A nanobody against a YkgJ family cysteine cluster protein

The surface covered by this nanobody lay on a YkgJ family cysteine cluster protein from Bacillota, possibly a single domain of it. The site brought together helices, strands and loops, and mixed aromatic side chains with charged ones. Every structure here was computed, and each effect on binding was judged by a model's score for the interface, with nothing measured.

Target sequence: MDYKKIYKLAYDYMDNSIIDGDCGELCNYHCCRDFDSDGEKLGIYLMPYEYESMLRNSRFLEGVKVEKHSSKDYFISKKIKFLHYIFCGVESKCLREYRPIQCRTYPFEPHLEDDTLSLVVEKDQVHDCPLLSDTSKWREEFVRGIYMGWKELITIPKVYEFVVYESRRRVLERNISLILSDFSNDFIKRL

Starting nanobody: QVQLVESGGGSAQPGGSLRLSCAVSGSTSNIDAAGWFRQAPGKQRELVARIQPVEDTINYADSVKGRFTISRDNGWNTVYLQSNSLKPEDSAVYYCNVNRGPTRRRPPKNYWGQGTQVTVSS

Here is the predicted structure of the unmutated complex.
């Protein structure tokens, strides 16, 4: 399986902006500079094989701290031994062509139930993103691109497993505020 | 954030039973595991029982299998340890532990209670 080809295709699908313009200007790039409630800087998890396929030896990693988070220490699915966790600085303009999947997909997460892919927005948010309070500006091509990107990514068994694990957790924790499931010809229905 | 308060400890006779409770408060989103650990004087803290609903697994220390049962209520408000057929070797401070798993942005974190003493007479 050629992970780089799959990730490249997904990155291409997920290259649309969620609104006309730069959503970072709405909140002064809050999600790129975020801290948790304990005052620790927040990073971004990379998907299985994403680091090796798209980011290793790239200019994106200059000045970027990278950690490995083990399933033994962090209760990630035991079928996934570790995930890379990166801390992006926003000292200058982001190298947007290298944005990880978790940055591209926000505010949507992939959700799998009974092998059916949908997009969800979680209730538990680390900050008050303006995009979540006013959905009228969301571009349809962005949402469709996120769906198509994840449809490609879940063909990777470990990515599928990651999404199933997170989907189960989300249901058990009642952590869903919005589900988008109709990606046919019209704009996505809301719950 | 997450706060844990244990209760239900105390003294028991050999062969007796105690039910430990761990009240969980604060932000309970993304909790993916909870457990009970114990520590006797001069010994290292050891796992007693752990429940992981996402993995659909429950793990027990060999020394308590068949005697202890971990459970939880819906929504992670309370975690229980039913401790039957108690032995003097079970005497320890019992600690509740909760793990908040990772989200897209938030790394996982472990939370610990203050502990509750269990004493089984010899």
């Amino acid at each position: 399986m050629d992970y780089k080809k799959i990730y490249k295709l997904a990155y291409d699908y997920m290259d649309n902006s969620i609104i006309d313009g730069d959503c970072g200007e709405l909140c002064n790039y809050h999600c790129c500079r975020d801290f948790d409630s304990d005052g620790e800087k927040l990073g971004i998890y990379l998907m299985p094989y994403e680091y090796e396929s798209m980011l290793r030896n790239s200019r994106f990693l200059e000045g970027v701290k990278v950690e490995k988070h083990s399933s033994k220490d962090y209760f990630i699915s035991k079928k996934i031994k570790f995930l890379h966790y990166i801390f992006c600085g926003v000292e200058s303009k982001c190298l947007r062509e290298y944005r990880p999947i978790q940055c591209r997909t926000y505010p949507f997460e992939p959700h799998l139930e009974d092998d059916t892919l949908s997009l969800v927005v979680e209730k538990d948010q680390v900050h008050d993103c303006p995009l979540l309070s006013d959905t009228s500006k969301w571009r349809e091509e962005f949402v469709r691109g996120i769906y198509m990107g994840w449809k490609e990514l879940i063909t990777i068994p470990k990515v599928y497993e990651f999404v199933v694990y997170e989907s189960r957790r989300r249901v058990l924790e009642r952590n869903i505020s919005l589900i988008l499931s109709d990606f046919s010809n019209d704009f996505i229905k809301r719950l | 954030q997450v706060q844990l308060v244990e209760s239900g400890g105390g003294s028991a006779q050999p062969g007796g039973s105690l039910r430990l409770s761990c009240a969980v408060s604060g932000s309970t989103s993304n909790i993916d595991a909870a457990g009970w650990f114990r520590q006797a004087p001069g010994k290292q803290r050891e796992l007693v029982a752990r429940i992981q609903p996402v993995e659909d697994t429950i793990n027990y220390a060999d020394s308590v299998k068949g005697r202890f049962t971990i459970s939880r209520d819906n929504g992670w408000n309370t975690v229980y340890l039913q401790s039957n057929s108690l032995k003097p070797e079970d005497s320890a401070v019992y600690y509740c532990n909760v793990n908040r798993g990772p989200t897209r942005r938030r790394p996982p974190k472990n939370y610990w209670g203050q502990g509750t003493q269990v004493t089984v007479s010899s």

Residues were numbered sequentially along each chain, without an antibody numbering scheme. Each mutant was made from the best design so far and compared with it.

1. The first replacement was V54I, in CDR2. Val54 lay against the target's Tyr165, Arg169 and Leu172, and its backbone hydrogen-bonded to Arg168. Predicted affinity was lower, so valine stayed. The mutant could not be placed reliably on the target, but the result suggested little room for an extra methylene group beside this helix.

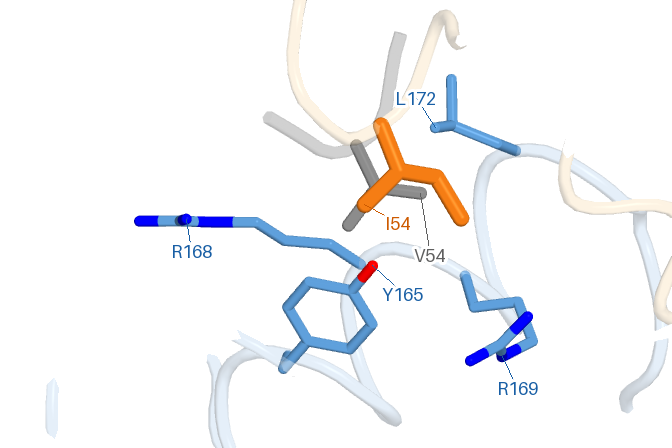
V54I beside target Tyr165, Arg168, Arg169 and Leu172, with the old side chain gray, the new one orange and the target's residues blue. Here and below, any dashes link polar atoms that lie close in one sampled model; the text follows the consensus of the predictions, so the two can differ.

2. R104K/P107S altered CDR3. Arg104 formed a salt bridge with target Glu109, touched Tyr106 and hydrogen-bonded to the backbone of Gln102, while the binder's Pro107 rested on target Tyr85. This mutant was expected to be a weaker binder and was dropped. Its placement was uncertain. Lysine lacks arginine's broad hydrogen-bonding head and serine lacks proline's rigidity, so either might have been responsible.

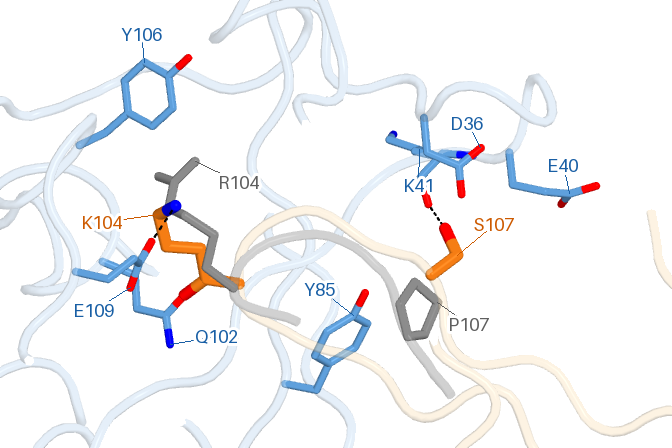
R104K/P107S near target Tyr85, Gln102, Tyr106 and Glu109.

3. Next came P102R/R105G, also in CDR3. Pro102 touched target Tyr45 and Ile76, with a backbone hydrogen bond to Arg169. The binder's Arg105 lay along target Leu42 and hydrogen-bonded to Cys31, Gly43 and Tyr85. The pair was superior by the score and became the best design so far. Arg102 reached target Tyr45 and Phe162 and formed a salt bridge with Glu166, despite the like charge of Arg169 nearby. Gly105 kept backbone bonds to target Gly43 and Tyr85, while the binder's Arg104 lost its salt bridge. The new charge pair was a plausible source of the gain, though this mutant alone could not establish that.

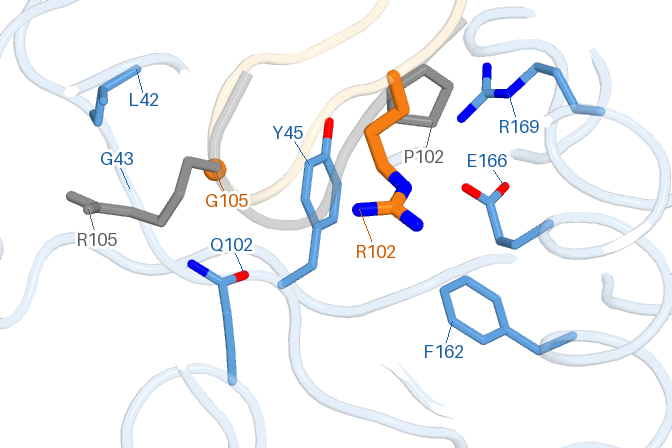
P102R/R105G among target Leu42, Gly43, Tyr45, Phe162, Glu166 and Arg169.

4. P108I replaced a CDR3 proline that rested on target Tyr74. The mutant was predicted to bind much more weakly and was discarded. No dependable binding geometry emerged. Isoleucine is also nonpolar, so the proline's compact ring or its restraint on the backbone may have been what mattered.

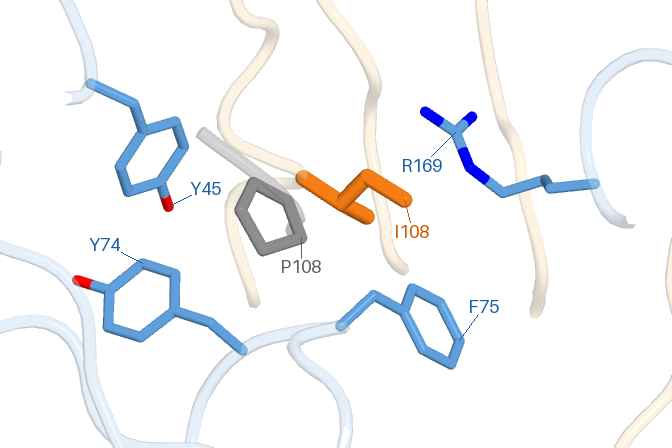
P108I near target Tyr45, Tyr74, Phe75 and Arg169.

5. S29K/V54E spanned CDR1 and CDR2. Ser29 only grazed target Asp124, whereas Val54 still sat against Tyr165, Arg169 and Leu172. Predicted affinity was far lower, and neither replacement was kept. The model could not settle on a position for this binder. A carboxylate in valine's snug site might have been costly, but the lysine could not be ruled out.

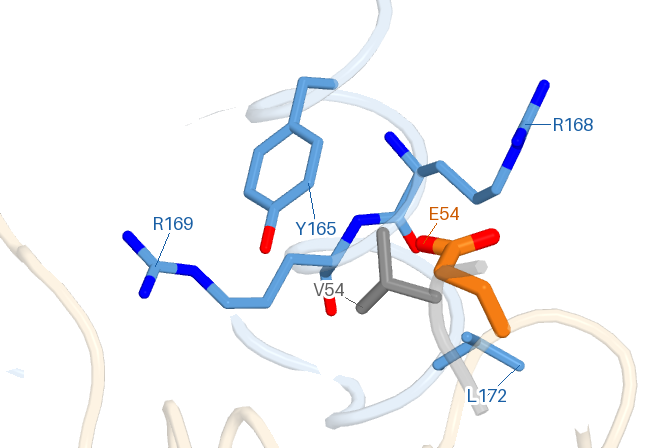
V54E laid onto the earlier design's pose, beside target Tyr165, Arg168, Arg169 and Leu172.

6. S29R/E55L involved the same two loops. Ser29 had its marginal contact with target Asp124, and the binder's Glu55 touched target Lys78 and Tyr165. This mutant was predicted to bind more tightly, and both replacements were carried forward. Arg29 formed a salt bridge with target Asp124, Leu55 lay against target Tyr165, and the binder's Asp32 gained a hydrogen bond to that tyrosine. A cation beside an acid and a nonpolar group beside a ring both made chemical sense, but their contributions were not separated.

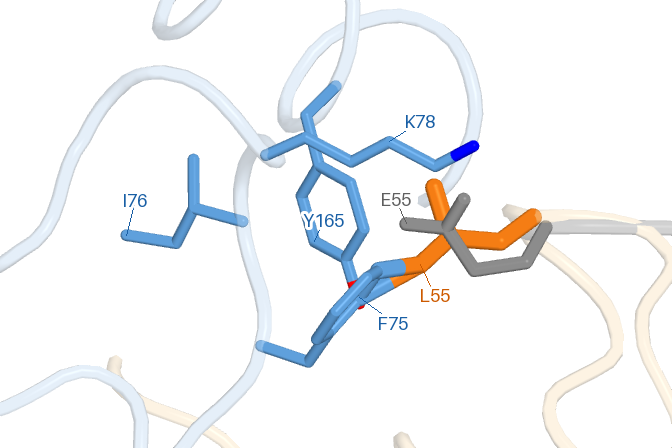
E55L near target Phe75, Ile76, Lys78 and Tyr165.

7. G105R returned the original residue to a position where glycine made only backbone bonds, to target Gly43 and Tyr85. The replacement was computed to be favorable and was retained. Arg105 hydrogen-bonded to the backbones of target Cys31 and Gly43, lay along Leu42 and formed a salt bridge with Asp34. Its neighbor Arg104 gained contacts with target Ile44 and Tyr45. Arginine apparently suited this loop's backbone carbonyls and nearby acid, which implied that the gain in the third mutant had come from Arg102.

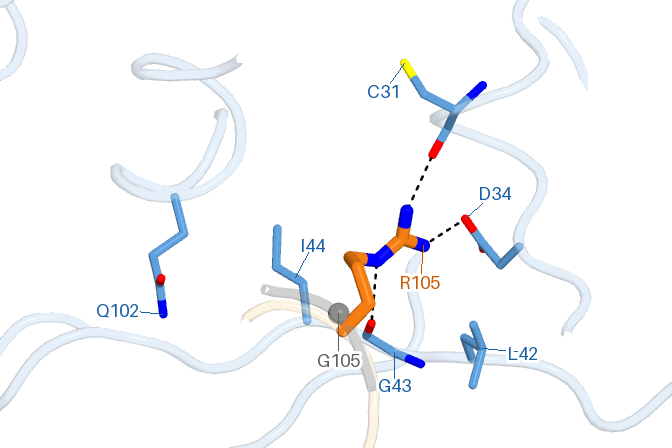
G105R among target Cys31, Asp34, Leu42, Gly43 and Ile44.

8. R102G removed the side chain that touched target Tyr45 and Phe162 and paired with Glu166, close to Arg169. The mutant was inferior by the score, so arginine remained. Gly102 kept only the backbone hydrogen bond to target Arg169. The aromatic contacts and salt bridge had probably outweighed any repulsion between the two arginines, although glycine may also have loosened the loop.

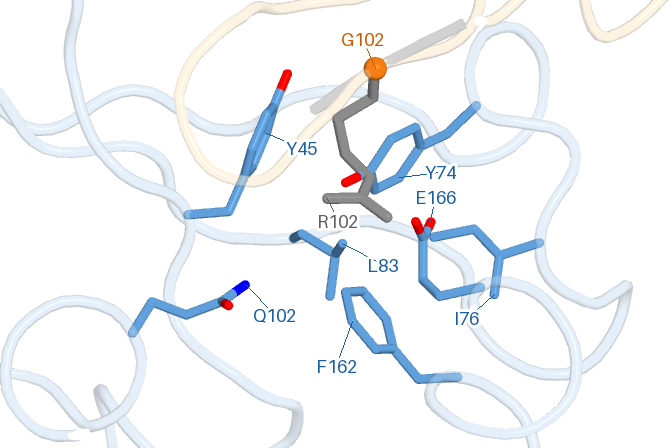
R102G near target Tyr45, Ile76, Leu83, Phe162 and Glu166.

9. N99M/P107F put larger nonpolar residues in CDR3. Asn99 touched target Phe75, and Pro107 sat against target His69 and Tyr85. The pair was computed to be unfavorable and was set aside. Met99 met target Asp73 and Tyr74 instead, and Phe107 added a contact with target Tyr45. However, the binder's Asp32 and Ala33 lost target Phe75, and its Arg105 lost the salt bridge to Asp34. The added bulk seemed to have disturbed the surrounding fit.

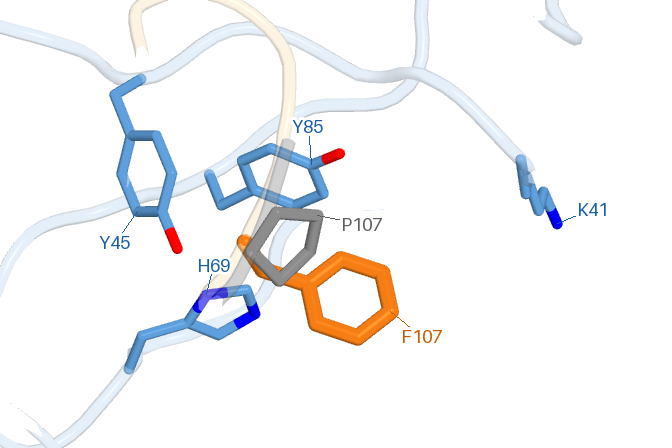
P107F beside target Lys41, Tyr45, His69 and Tyr85.

10. In N30Y/Q52N, the residues replaced were Asn30 of CDR1, which hydrogen-bonded to target Glu173 through backbone and side chain, and Gln52 of CDR2, which touched target Phe75. Predicted affinity was essentially unchanged, and the best design so far stood. Tyr30 kept the backbone bond, hydrogen-bonded to target Glu122 and Asn175, and touched Asp124 and Arg169. The shorter Asn52 only brushed target Phe75 and Tyr165. A gain and a loss may have canceled, or neither may have mattered much.

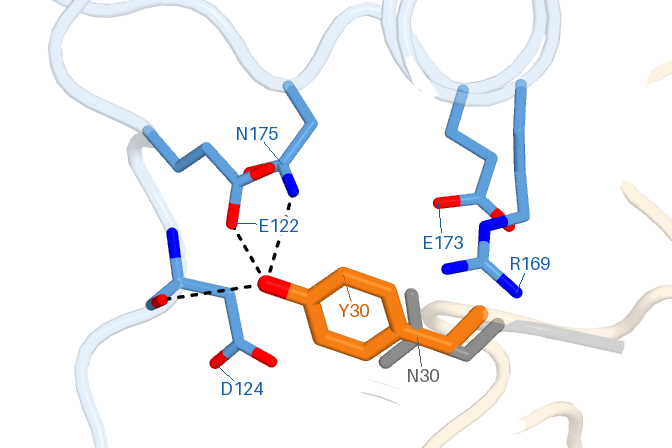
N30Y among target Glu122, Asp124, Arg169, Glu173 and Asn175.

11. N30P replaced the same asparagine, with its hydrogen bonds to target Glu173. The mutant was expected to be a stronger binder and became the best design so far. Pro30 rested against target Arg169 and Glu173, and the binder's Arg29 moved its salt bridge from Asp124 to Glu173. The binder's Arg102 also gained target Leu83, while Val54 lost Leu172. Proline may have held CDR1 in a shape that fitted the helix, repaying the lost hydrogen bonds.

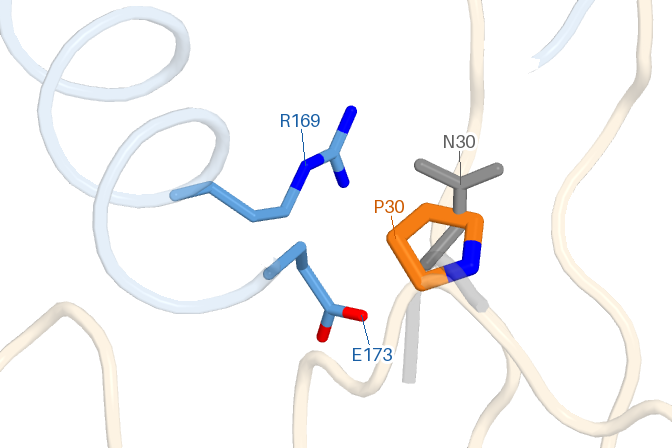
N30P beside target Arg169 and Glu173.

12. D56W/T103V changed two residues with only faint contacts: Asp56 in CDR2 with target Arg168, and Thr103 in CDR3 with target Tyr45 and Arg169. The pair was far inferior by the score and was rejected. Trp56 found no consistent partner, and Val103 merely skimmed target Asp124, Arg169 and Glu173. Elsewhere, the binder's Ile31 lost its backbone bond to Glu173, Asp32 lost Phe75 and Arg102 lost Leu83. The loops may have shifted, but the local contacts did not explain so large a drop.

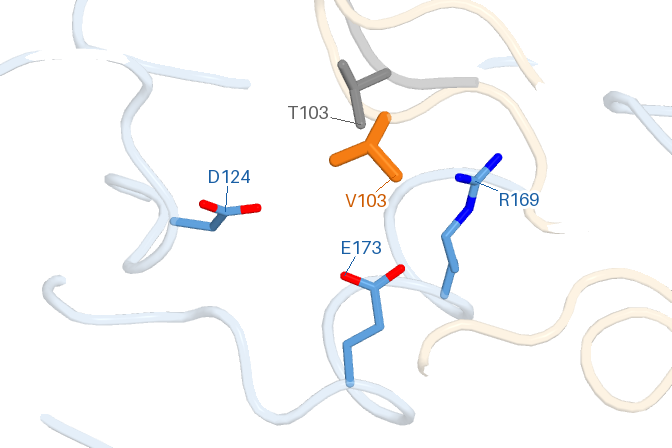
T103V near target Asp124, Arg169 and Glu173.

13. P108R replaced the proline that now lay against target Asp73. The replacement was computed to be strongly unfavorable, and proline stayed. Arg108 hydrogen-bonded to the backbone of target Ser70, with no salt bridge to Asp73. The binder's Arg102 lost target Leu83, and its Arg104 lost target Ile44 and Gln102. Together with the isoleucine result, this suggested that Pro108 helped position the rest of CDR3.

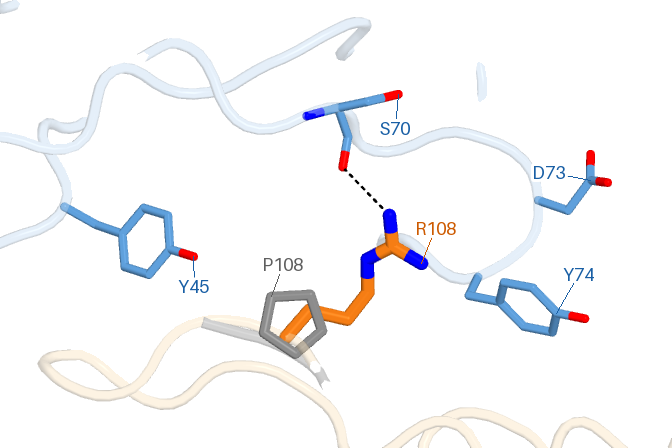
P108R near target Tyr45, Ser70, Asp73 and Tyr74.

14. P30Q exchanged the ring resting on target Arg169 and Glu173 for a flexible amide. This mutant was predicted to bind more weakly, so proline was kept. Gln30 made only a backbone hydrogen bond to target Arg169. The binder's Arg29 swung back from Glu173 to Asp124, and its Ile31 lost the bond to Glu173. New contacts with target Asp38 and Tyr74 evidently did not compensate, again suggesting that proline organized CDR1.

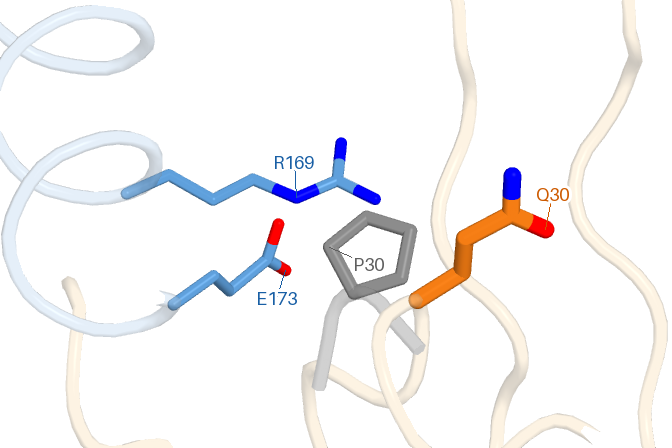
P30Q beside target Arg169 and Glu173.

15. A33V/P107F enlarged Ala33 of CDR1, which touched target Phe75, and Pro107, which touched target His69 and Tyr85. Predicted affinity was much lower, and the mutant was not kept. The modeled complex was too uncertain to assign contacts. Crowding at either site was possible. Every mutant lacking Pro107 had fared worse, but each had carried another replacement too.

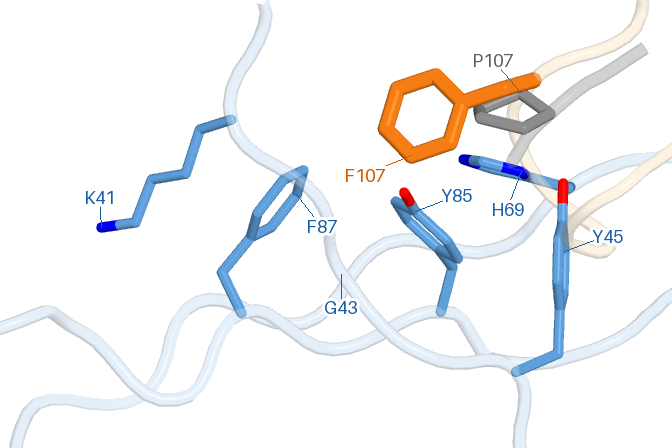
P107F laid onto the earlier design's pose, near target Tyr45, His69, Tyr85 and Phe87.

The best design overall was the eleventh mutant, which differed from the start by S29R/N30P/E55L/P102R. It was far superior to the starting nanobody by the score, and its interface was predicted with confidence.

Final nanobody: QVQLVESGGGSAQPGGSLRLSCAVSGSTRPIDAAGWFRQAPGKQRELVARIQPVLDTINYADSVKGRFTISRDNGWNTVYLQSNSLKPEDSAVYYCNVNRGRTRRRPPKNYWGQGTQVTVSS

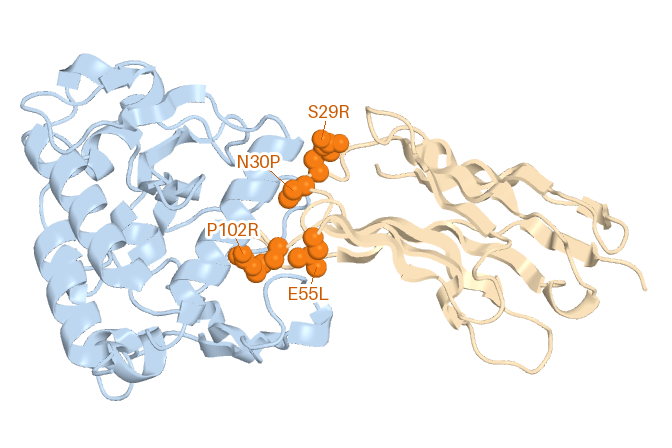
The whole final complex, with the target pale blue, the binder pale orange and the side chains that differ from the start shown as orange spheres.

The predictions favored a CDR3 whose arginines combined salt bridges with nonpolar contact. Arg102 met target Glu166, Tyr45 and Phe162, and Arg105 met target Asp34 and the backbone around Gly43. Arg104 paired with target Glu109, though it was never replaced alone. Proline was preferred at binder position 108, beside target Asp73, and less certainly at 107, against His69 and Tyr85.

Along the target helix from Tyr165 to Glu173, the predictions favored proline at binder position 30 and a compact valine at 54, with Arg29 and Leu55 supported only as a pair. The binder's Asp32 paired with target Arg169 and joined Ala33, Gln52 and Asn99 around target Phe75. The changes to avoid, by these calculations, were trimming Arg102 or Arg105 to glycine, giving up the prolines at 30 and 108, enlarging Val54 and, more tentatively, adding bulk around target Phe75 and Tyr85 or nonpolar residues at binder positions 56 and 103.